# An antibody Fv against a bacterial polymerase nucleotidyl transferase domain-containing protein

This site on a bacterial polymerase nucleotidyl transferase domain-containing protein posed a mixed chemical problem. Exposed phenylalanines lay among aspartates and arginines, so a binder had to cover aromatic surface while compensating nearby charges for the water they lost.

Target sequence: MHPSIERVRPDIEALCARLGVERLELFGSATGPGFDPARSDVDVVVELGRRTSDRFGAYFDLKDGLEQLLGRPVDLVIDDAVVNPYVRRAMDRQRVALYAA

Starting Fv: VH: DVQLQESGPSLVKPSQTLSLTCSVTGDSITRESWSWIRKFPGNRLEYMGFVSSSGLTSYNPSLKSRISITRDTSKNQYYLDLNSVTTEDTATYYCANNPLDYWGQGTLVTVSA VL: DIVLTQSPATLSVTPGNSVSLSCRASQSVREYLHWYQQKSHESPRLLIKYADERESGIPSRFSGSGSGTDFTLSINSVETEDFGMYFCQQSFSPHATFGGGTKLEIK

A model of the two together, with the target as the first chain:
Amino acid sequence: MHPSIERVRPDIEALCARLGVERLELFGSATGPGFDPARSDVDVVVELGRRTSDRFGAYFDLKDGLEQLLGRPVDLVIDDAVVNPYVRRAMDRQRVALYAA
Amino acid sequence: DVQLQESGPSLVKPSQTLSLTCSVTGDSITRESWSWIRKFPGNRLEYMGFVSSSGLTSYNPSLKSRISITRDTSKNQYYLDLNSVTTEDTATYYCANNPLDYWGQGTLVTVSA
Amino acid sequence: DIVLTQSPATLSVTPGNSVSLSCRASQSVREYLHWYQQKSHESPRLLIKYADERESGIPSRFSGSGSGTDFTLSINSVETEDFGMYFCQQSFSPHATFGGGTKLEIK
Repeated sequence: MHPSIERVRPDIEALCARLGVERLELFGSATGPGFDPARSDVDVVVELGRRTSDRFGAYFDLKDGLEQLLGRPVDLVIDDAVVNPYVRRAMDRQRVALYAA
Repeated sequence: DVQLQESGPSLVKPSQTLSLTCSVTGDSITRESWSWIRKFPGNRLEYMGFVSSSGLTSYNPSLKSRISITRDTSKNQYYLDLNSVTTEDTATYYCANNPLDYWGQGTLVTVSA
Repeated sequence: DIVLTQSPATLSVTPGNSVSLSCRASQSVREYLHWYQQKSHESPRLLIKYADERESGIPSRFSGSGSGTDFTLSINSVETEDFGMYFCQQSFSPHATFGGGTKLEIK
């Protein structure tokens, strides 16, 4: 995991706890050595559980909070909402855990 | 106790902007996300959009750029503006929190010449 | 959009009998399916959340079941105050959608 992401991990964990996130993971280029912190979007997958009563509000607040903490665009997907098989394959290939409740 | 109350005109002419206010009591509107929903004649419910606790908005694509949801945290109110209305926008309009467990009483808006 | 199809459109029942109302989703919504009652001149009232969790203050004769695409609201021993419209609603996708409703009426 790139150091720029690891440095803000405690703040990411606090954000997830506040929003009731069950699991948050990186996928895509942010998991590997090719990640360019100046150019790459950060691909993130989230699992929202029953504790997240306001799933839609939580999704937008999480995306906004992650972008503020990381200082770059975040492509946030809800794990169980992905129907595109190409996106599903990319997400399943390699993940790095950021948070688990 | 959280309570929501819609207010605004009951009659709007075609091509005008429909503007409604939701007054929230019993909690601060900055603590939750807040929605607008409408019910057409014939009992079809349509979710219109919401404003998040941080002030971000999300709108039903079927309403495209016609809809705007704003809030005034000092008055503990949030608002619906629906532009360029037609008779097909005749409905009962509800405000609600975004999980849809607290609803206002609803206000009927008729769009008619 | 996720389409919720409710059946039947109208259900006539004698008070004291039990009924089941169906909601079918066009794709899996997992457990993010909720049931509402709406009586004439009232706003919707949340009955069941997350497919099977009864909201506080809702009588035990109401129950929900299902997951994925097939959901059922059951009312055991229907009472006269239960007549009205029933809607399902999904919160799986960013834009909530509602079923077309089932009207529960006296036989």

Every effect on binding described here came from computation rather than experiment, as did every structure. Numbering is sequential along each chain and follows no antibody scheme. Each design was compared with its parent, the best design up to that point.

## Heavy CDR2 and light CDR2

Design 1 introduced heavy S52N and light Y50I, and was predicted to bind far worse. In the parent, heavy S52 hydrogen-bonded to target D61, while light Y50 only grazed target R50, T52 and S53. The variant could not be placed reliably. Asparagine may have been too long for the serine's bond, but the mutations were not separated.

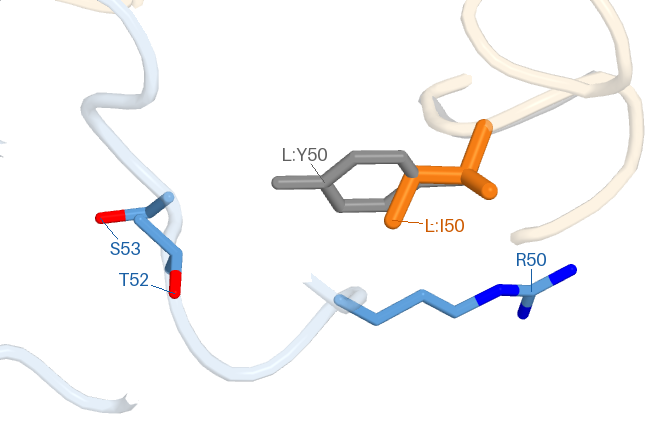
Light Y50I is overlaid on the parent's pose near target R50, T52 and S53, with the old side chain gray, the new one orange and target residues blue. Here and below, any dashes link polar atoms that lie close in one sampled model; the discussion ignores those that don't recur across predictions.

Modeling suggested that with heavy F50T/S52E, design 2 lost much of its affinity. Heavy F50 had rested against target F56, G57 and F60. No dependable structure emerged, but threonine would cover less of that patch, and glutamate would bring a negative charge close to target D61.

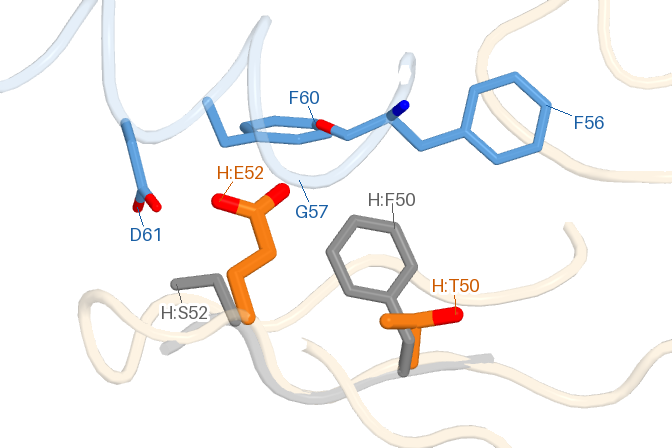
Heavy F50T/S52E is overlaid on the parent's pose beside target F56, G57, F60 and D61.

When heavy S52K and light Y50G were modeled in design 3, the complex was strongly destabilized, and its geometry was uncertain. Lysine complemented the charge of target D61 but may not have fitted the serine's space, while glycine removed the light-chain ring altogether.

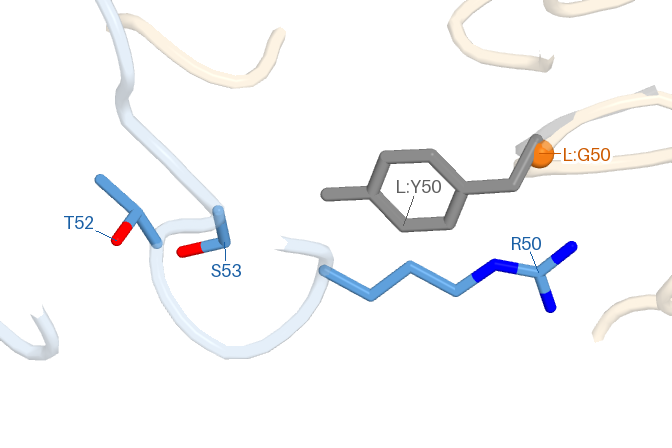
Light Y50G is overlaid on the parent's pose near target R50, T52 and S53.

Heavy F50L, alone in design 4, was predicted to be highly unfavorable for binding. The new contacts could not be established. Since leucine is also hydrophobic, the result suggested that the patch around target F56 and F60 needed the size or flat face of a ring.

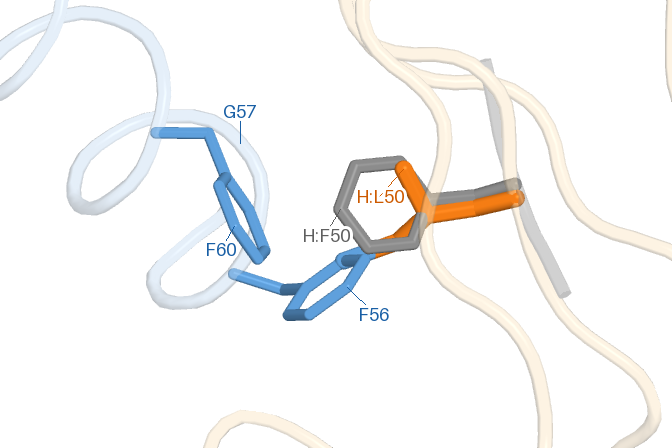
Heavy F50L is shown with target F56, G57 and F60.

## The CDR3 loops and their neighbors

With heavy L56I and light S91D included, design 5 was expected to track the parent closely. Isoleucine lay against target F60 and D64 as leucine had. Light D91 kept the hydrogen bond to target R55, plausibly because it came from the binder's backbone. Light D91 and A96 also gained contact with target F56, without evident benefit, and neither mutation was kept.

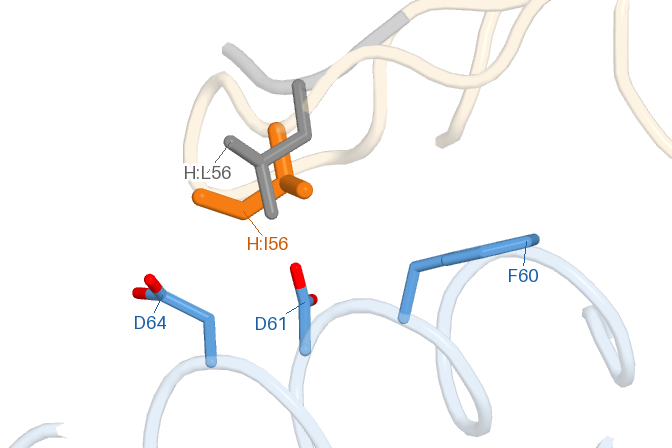
Heavy L56I is shown with target F60, D61 and D64.

Our model estimated that heavy N98L with light F92Y, design 6, sharply diminished binding. Heavy N98 had hydrogen-bonded to target D54, and light F92 had lain against target D80 and A81. Leucine's side chain cannot bond to an aspartate, but without a trustworthy pose or separate tests, the tyrosine could not be cleared either.

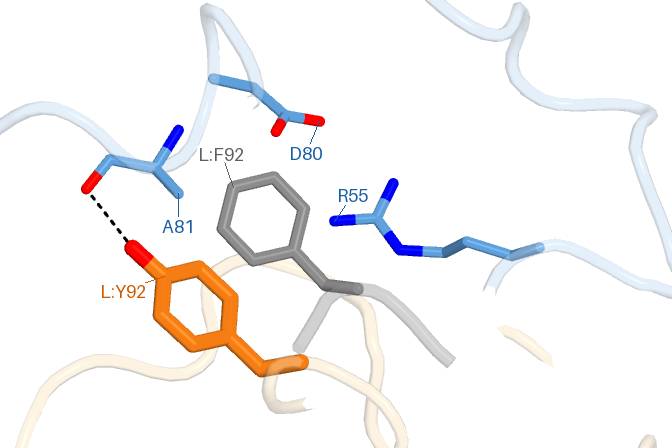
Light F92Y is shown with target R55, D80 and A81.

Given heavy S53I and light Y32V, design 7 was predicted to bind far worse. Heavy S53 had hydrogen-bonded to target D61, and light Y32, in CDR1, had both bonded to and leaned on target R55. The variant's placement was unresolved, though both mutations removed a hydroxyl and probably left target charges less well satisfied.

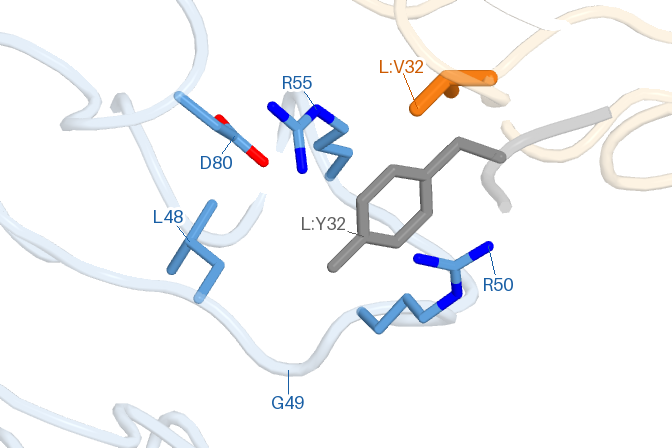
Light Y32V is shown with target L48, G49, R50, R55 and D80.

Modeling suggested that with heavy L56V/P99T, design 8 gained affinity. Heavy V56 still met target F60 and D64, and heavy T99, in CDR3, met target S53 and D54 just as proline had. The contacts therefore did not explain the gain, although replacing proline may have relaxed the loop. This design became the parent.

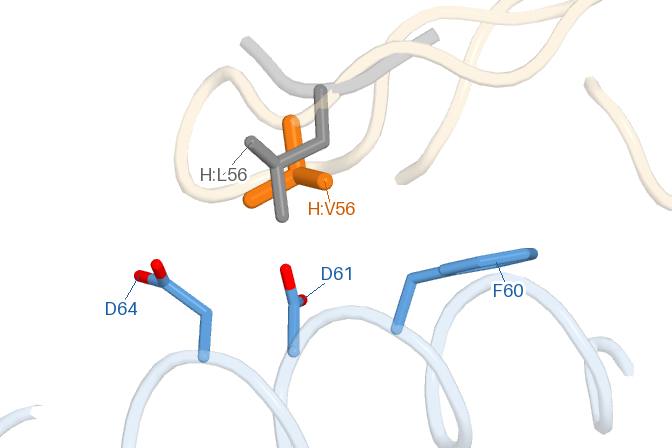
Heavy L56V is shown with target F60, D61 and D64.

When heavy F50Y/T99Y was modeled in design 9, the complex was greatly destabilized and had no reliable arrangement. One mutation added a hydroxyl to the ring facing target F56, G57 and F60, and the other put a bulky ring where threonine had met target S53 and D54. Either could have crowded the interface.

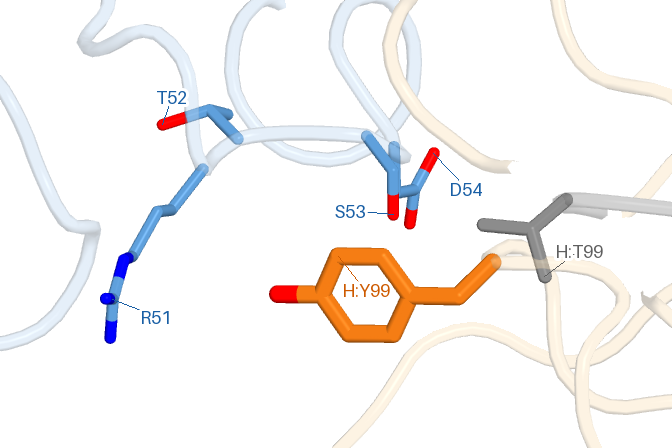
Heavy T99Y is shown with target R51, T52, S53 and D54.

## The light-chain loops and heavy CDR1

Light Y32E/E53Y, design 10, was computed to be unfavorable for binding. In the current parent, light Y32 lay against target R55 and hydrogen-bonded to target D80, while light E53 formed a salt bridge with target R50. Light E32 made a new salt bridge to target R55, but light Y53 found no lasting partner. The new ion pair apparently did not repay those losses.

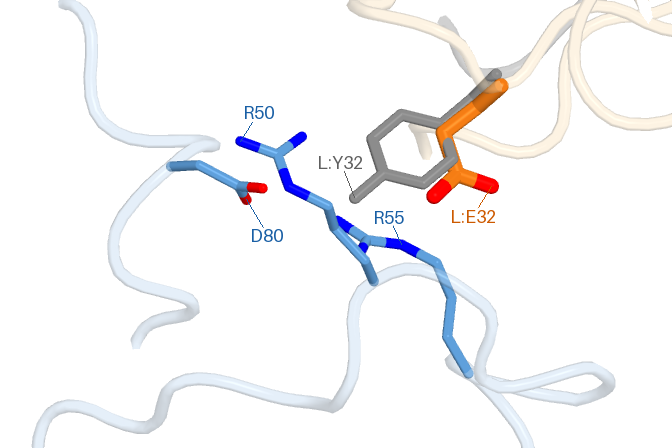
Light Y32E is shown with target R50, R55 and D80.

With heavy S33K and light Y32H included, design 11 was expected to fall far short of the parent. Heavy S33 had hydrogen-bonded to target D54. Lysine may have been too long there, and histidine may not have reached target R55 and D80 as tyrosine did, but no credible pose was available to check.

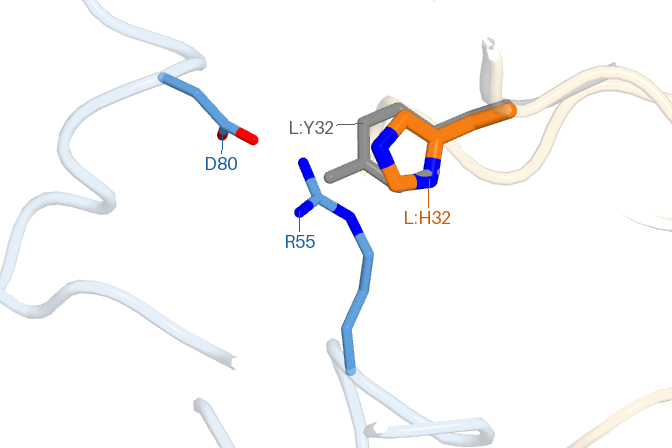
Light Y32H is overlaid on the parent's pose beside target R55 and D80.

Our model estimated that light R30V/Y50R, design 12, left binding about the same. Valine gave up the salt bridge from light R30 to target D80. Light Y50 had contacted target R50, including through a backbone hydrogen bond, whereas the arginine only brushed target R50 and S53. Those contacts seemed dispensable in this pairing, and the parent was retained.

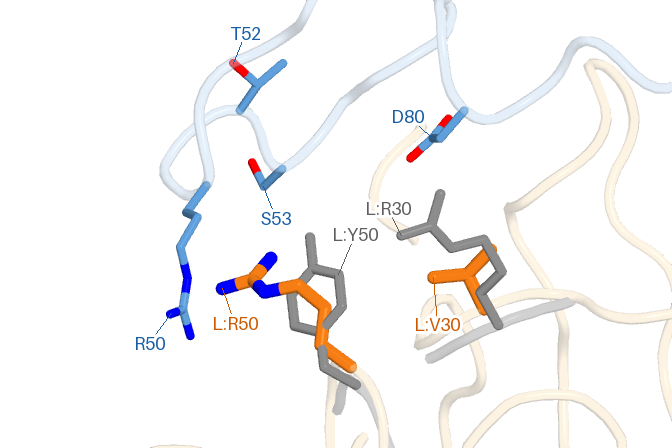
Light R30V/Y50R is shown with target R50, T52, S53 and D80.

Given heavy V56L and light P94M, design 13 was predicted to bind much like the parent. The restored leucine kept contact with target F60 and D64. Methionine reached target F60 as well as F56, while light F92 lost touch with target A81. This hinted that heavy P99T had mattered more in design 8, though methionine could have masked a cost of the reversion. Neither mutation was adopted.

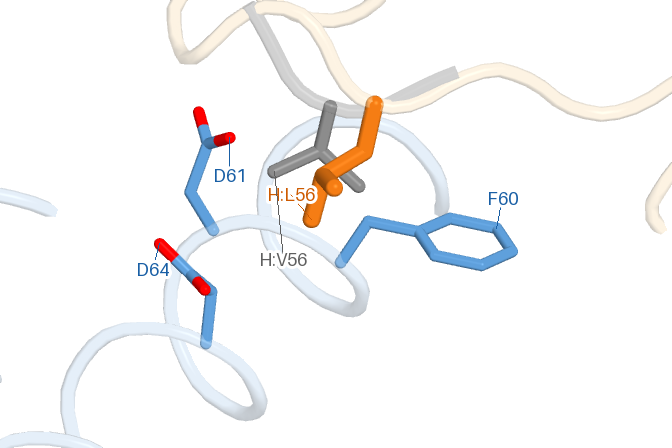
Heavy V56L is shown with target F60, D61 and D64.

Modeling suggested that with light F92Q, design 14 roughly retained its affinity. Phenylalanine had rested on target A81 and bonded through its backbone to target R55, whereas glutamine only skimmed that area. New hydrogen bonds from heavy S33, light R30 and light Y32 to target D54, D80 and R50, respectively, may have compensated. The parent stayed unchanged.

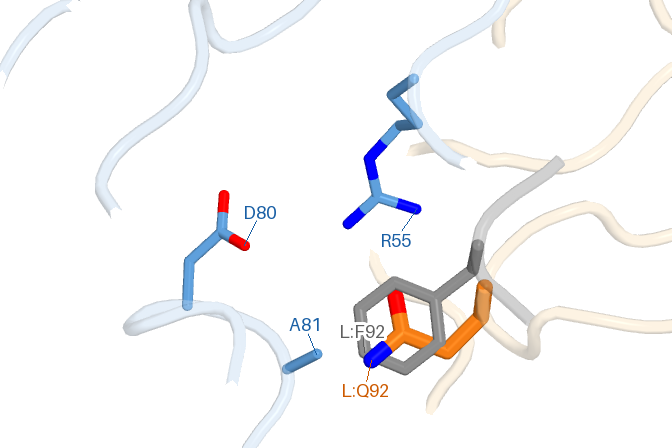
Light F92Q is shown with target R55, D80 and A81.

## The target helix and the loop before it

When heavy S52T was modeled alone in design 15, the complex was stabilized. Threonine preserved the hydrogen bond to target D61 and added packing against target G57 and D61, although heavy F50 lost contact with target G57 and heavy V56 with target F60. The extra methyl probably filled space beside the glycine. Unlike the asparagine, glutamate and lysine tried earlier, threonine also kept a short hydroxyl side chain. This design became the parent.

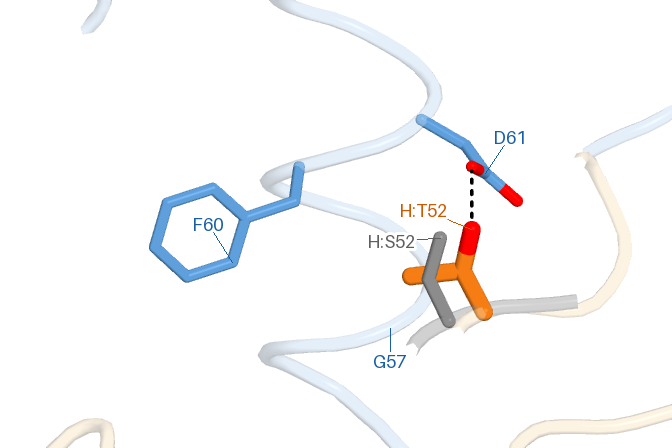
Heavy S52T is shown with target G57, F60 and D61.

Light Y50G, alone in design 16, was predicted to be unfavorable for binding. In this parent the tyrosine lay against target R51 and hydrogen-bonded to the backbone of target R51 and T52, while glycine made no persistent contact. Arginine had been tolerated in design 12, so either a large side chain sufficed or the tyrosine mattered more in this pose.

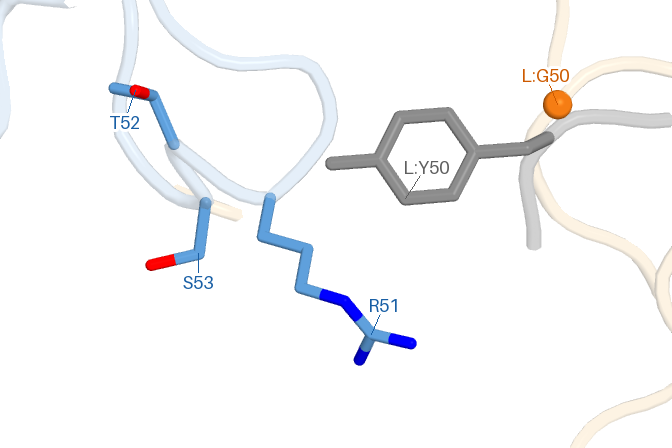
Light Y50G is shown with target R51, T52 and S53.

With heavy S58E and light R30L included, design 17 was expected to outbind the parent. Heavy E58 touched target F60 as serine had. Light L30 stayed against target D80 but removed a positive charge that had sat close to target R50. Light E31 and Y32 also gained contacts with target R51. Relief of repulsion may have let the loops settle together, though neither mutation was tested alone. Both were kept.

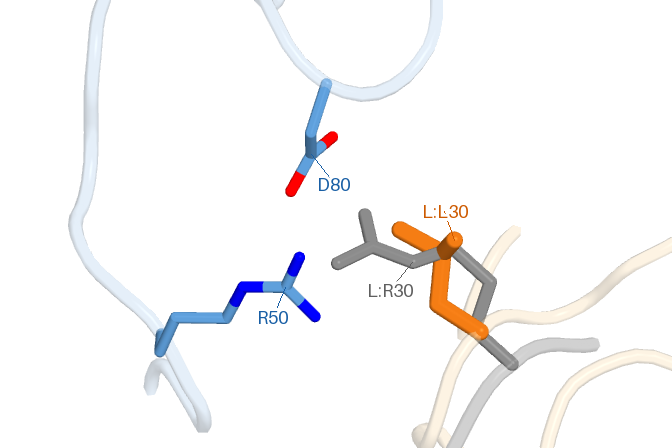
Light R30L is shown with target R50 and D80.

## The whole interface

Design 17 was the best overall, with far better predicted binding than the start. It carried heavy S52T/L56V/S58E/P99T and light R30L.

Final Fv: VH: DVQLQESGPSLVKPSQTLSLTCSVTGDSITRESWSWIRKFPGNRLEYMGFVTSSGVTEYNPSLKSRISITRDTSKNQYYLDLNSVTTEDTATYYCANNTLDYWGQGTLVTVSA VL: DIVLTQSPATLSVTPGNSVSLSCRASQSVLEYLHWYQQKSHESPRLLIKYADERESGIPSRFSGSGSGTDFTLSINSVETEDFGMYFCQQSFSPHATFGGGTKLEIK

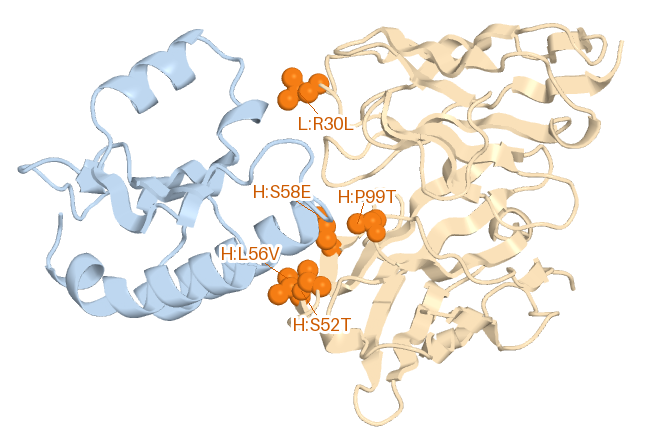
The final complex is shown with the target pale blue, the binder pale orange and side chains that differ from the start as orange spheres.

On the heavy chain, the predictions favored phenylalanine at position 50 against target F56 and F60, flanked by short polar side chains. Heavy T52, S53 and S54 served target D61, and heavy S33 and N98 served target D54, with heavy T99 alongside. Single mutations directly supported heavy F50 and T52, while heavy position 56 accepted leucine, isoleucine or valine.

On the light chain, they favored tyrosines at positions 32 and 50 along the backbone of the target loop. Acidic light E31, D52 and E53 paired with that loop's arginines, and light position 30 was uncharged in the best design. Light positions 91, 92 and 94 tolerated some substitution.

The predictions argued against swapping heavy F50 for leucine or stripping the side chain from light Y50. Less directly, because the evidence came from paired mutations, they also disfavored replacing light Y32, or putting long or hydrophobic residues in place of the small hydrogen-bond donors facing target D54 and D61, even when the new charge was complementary.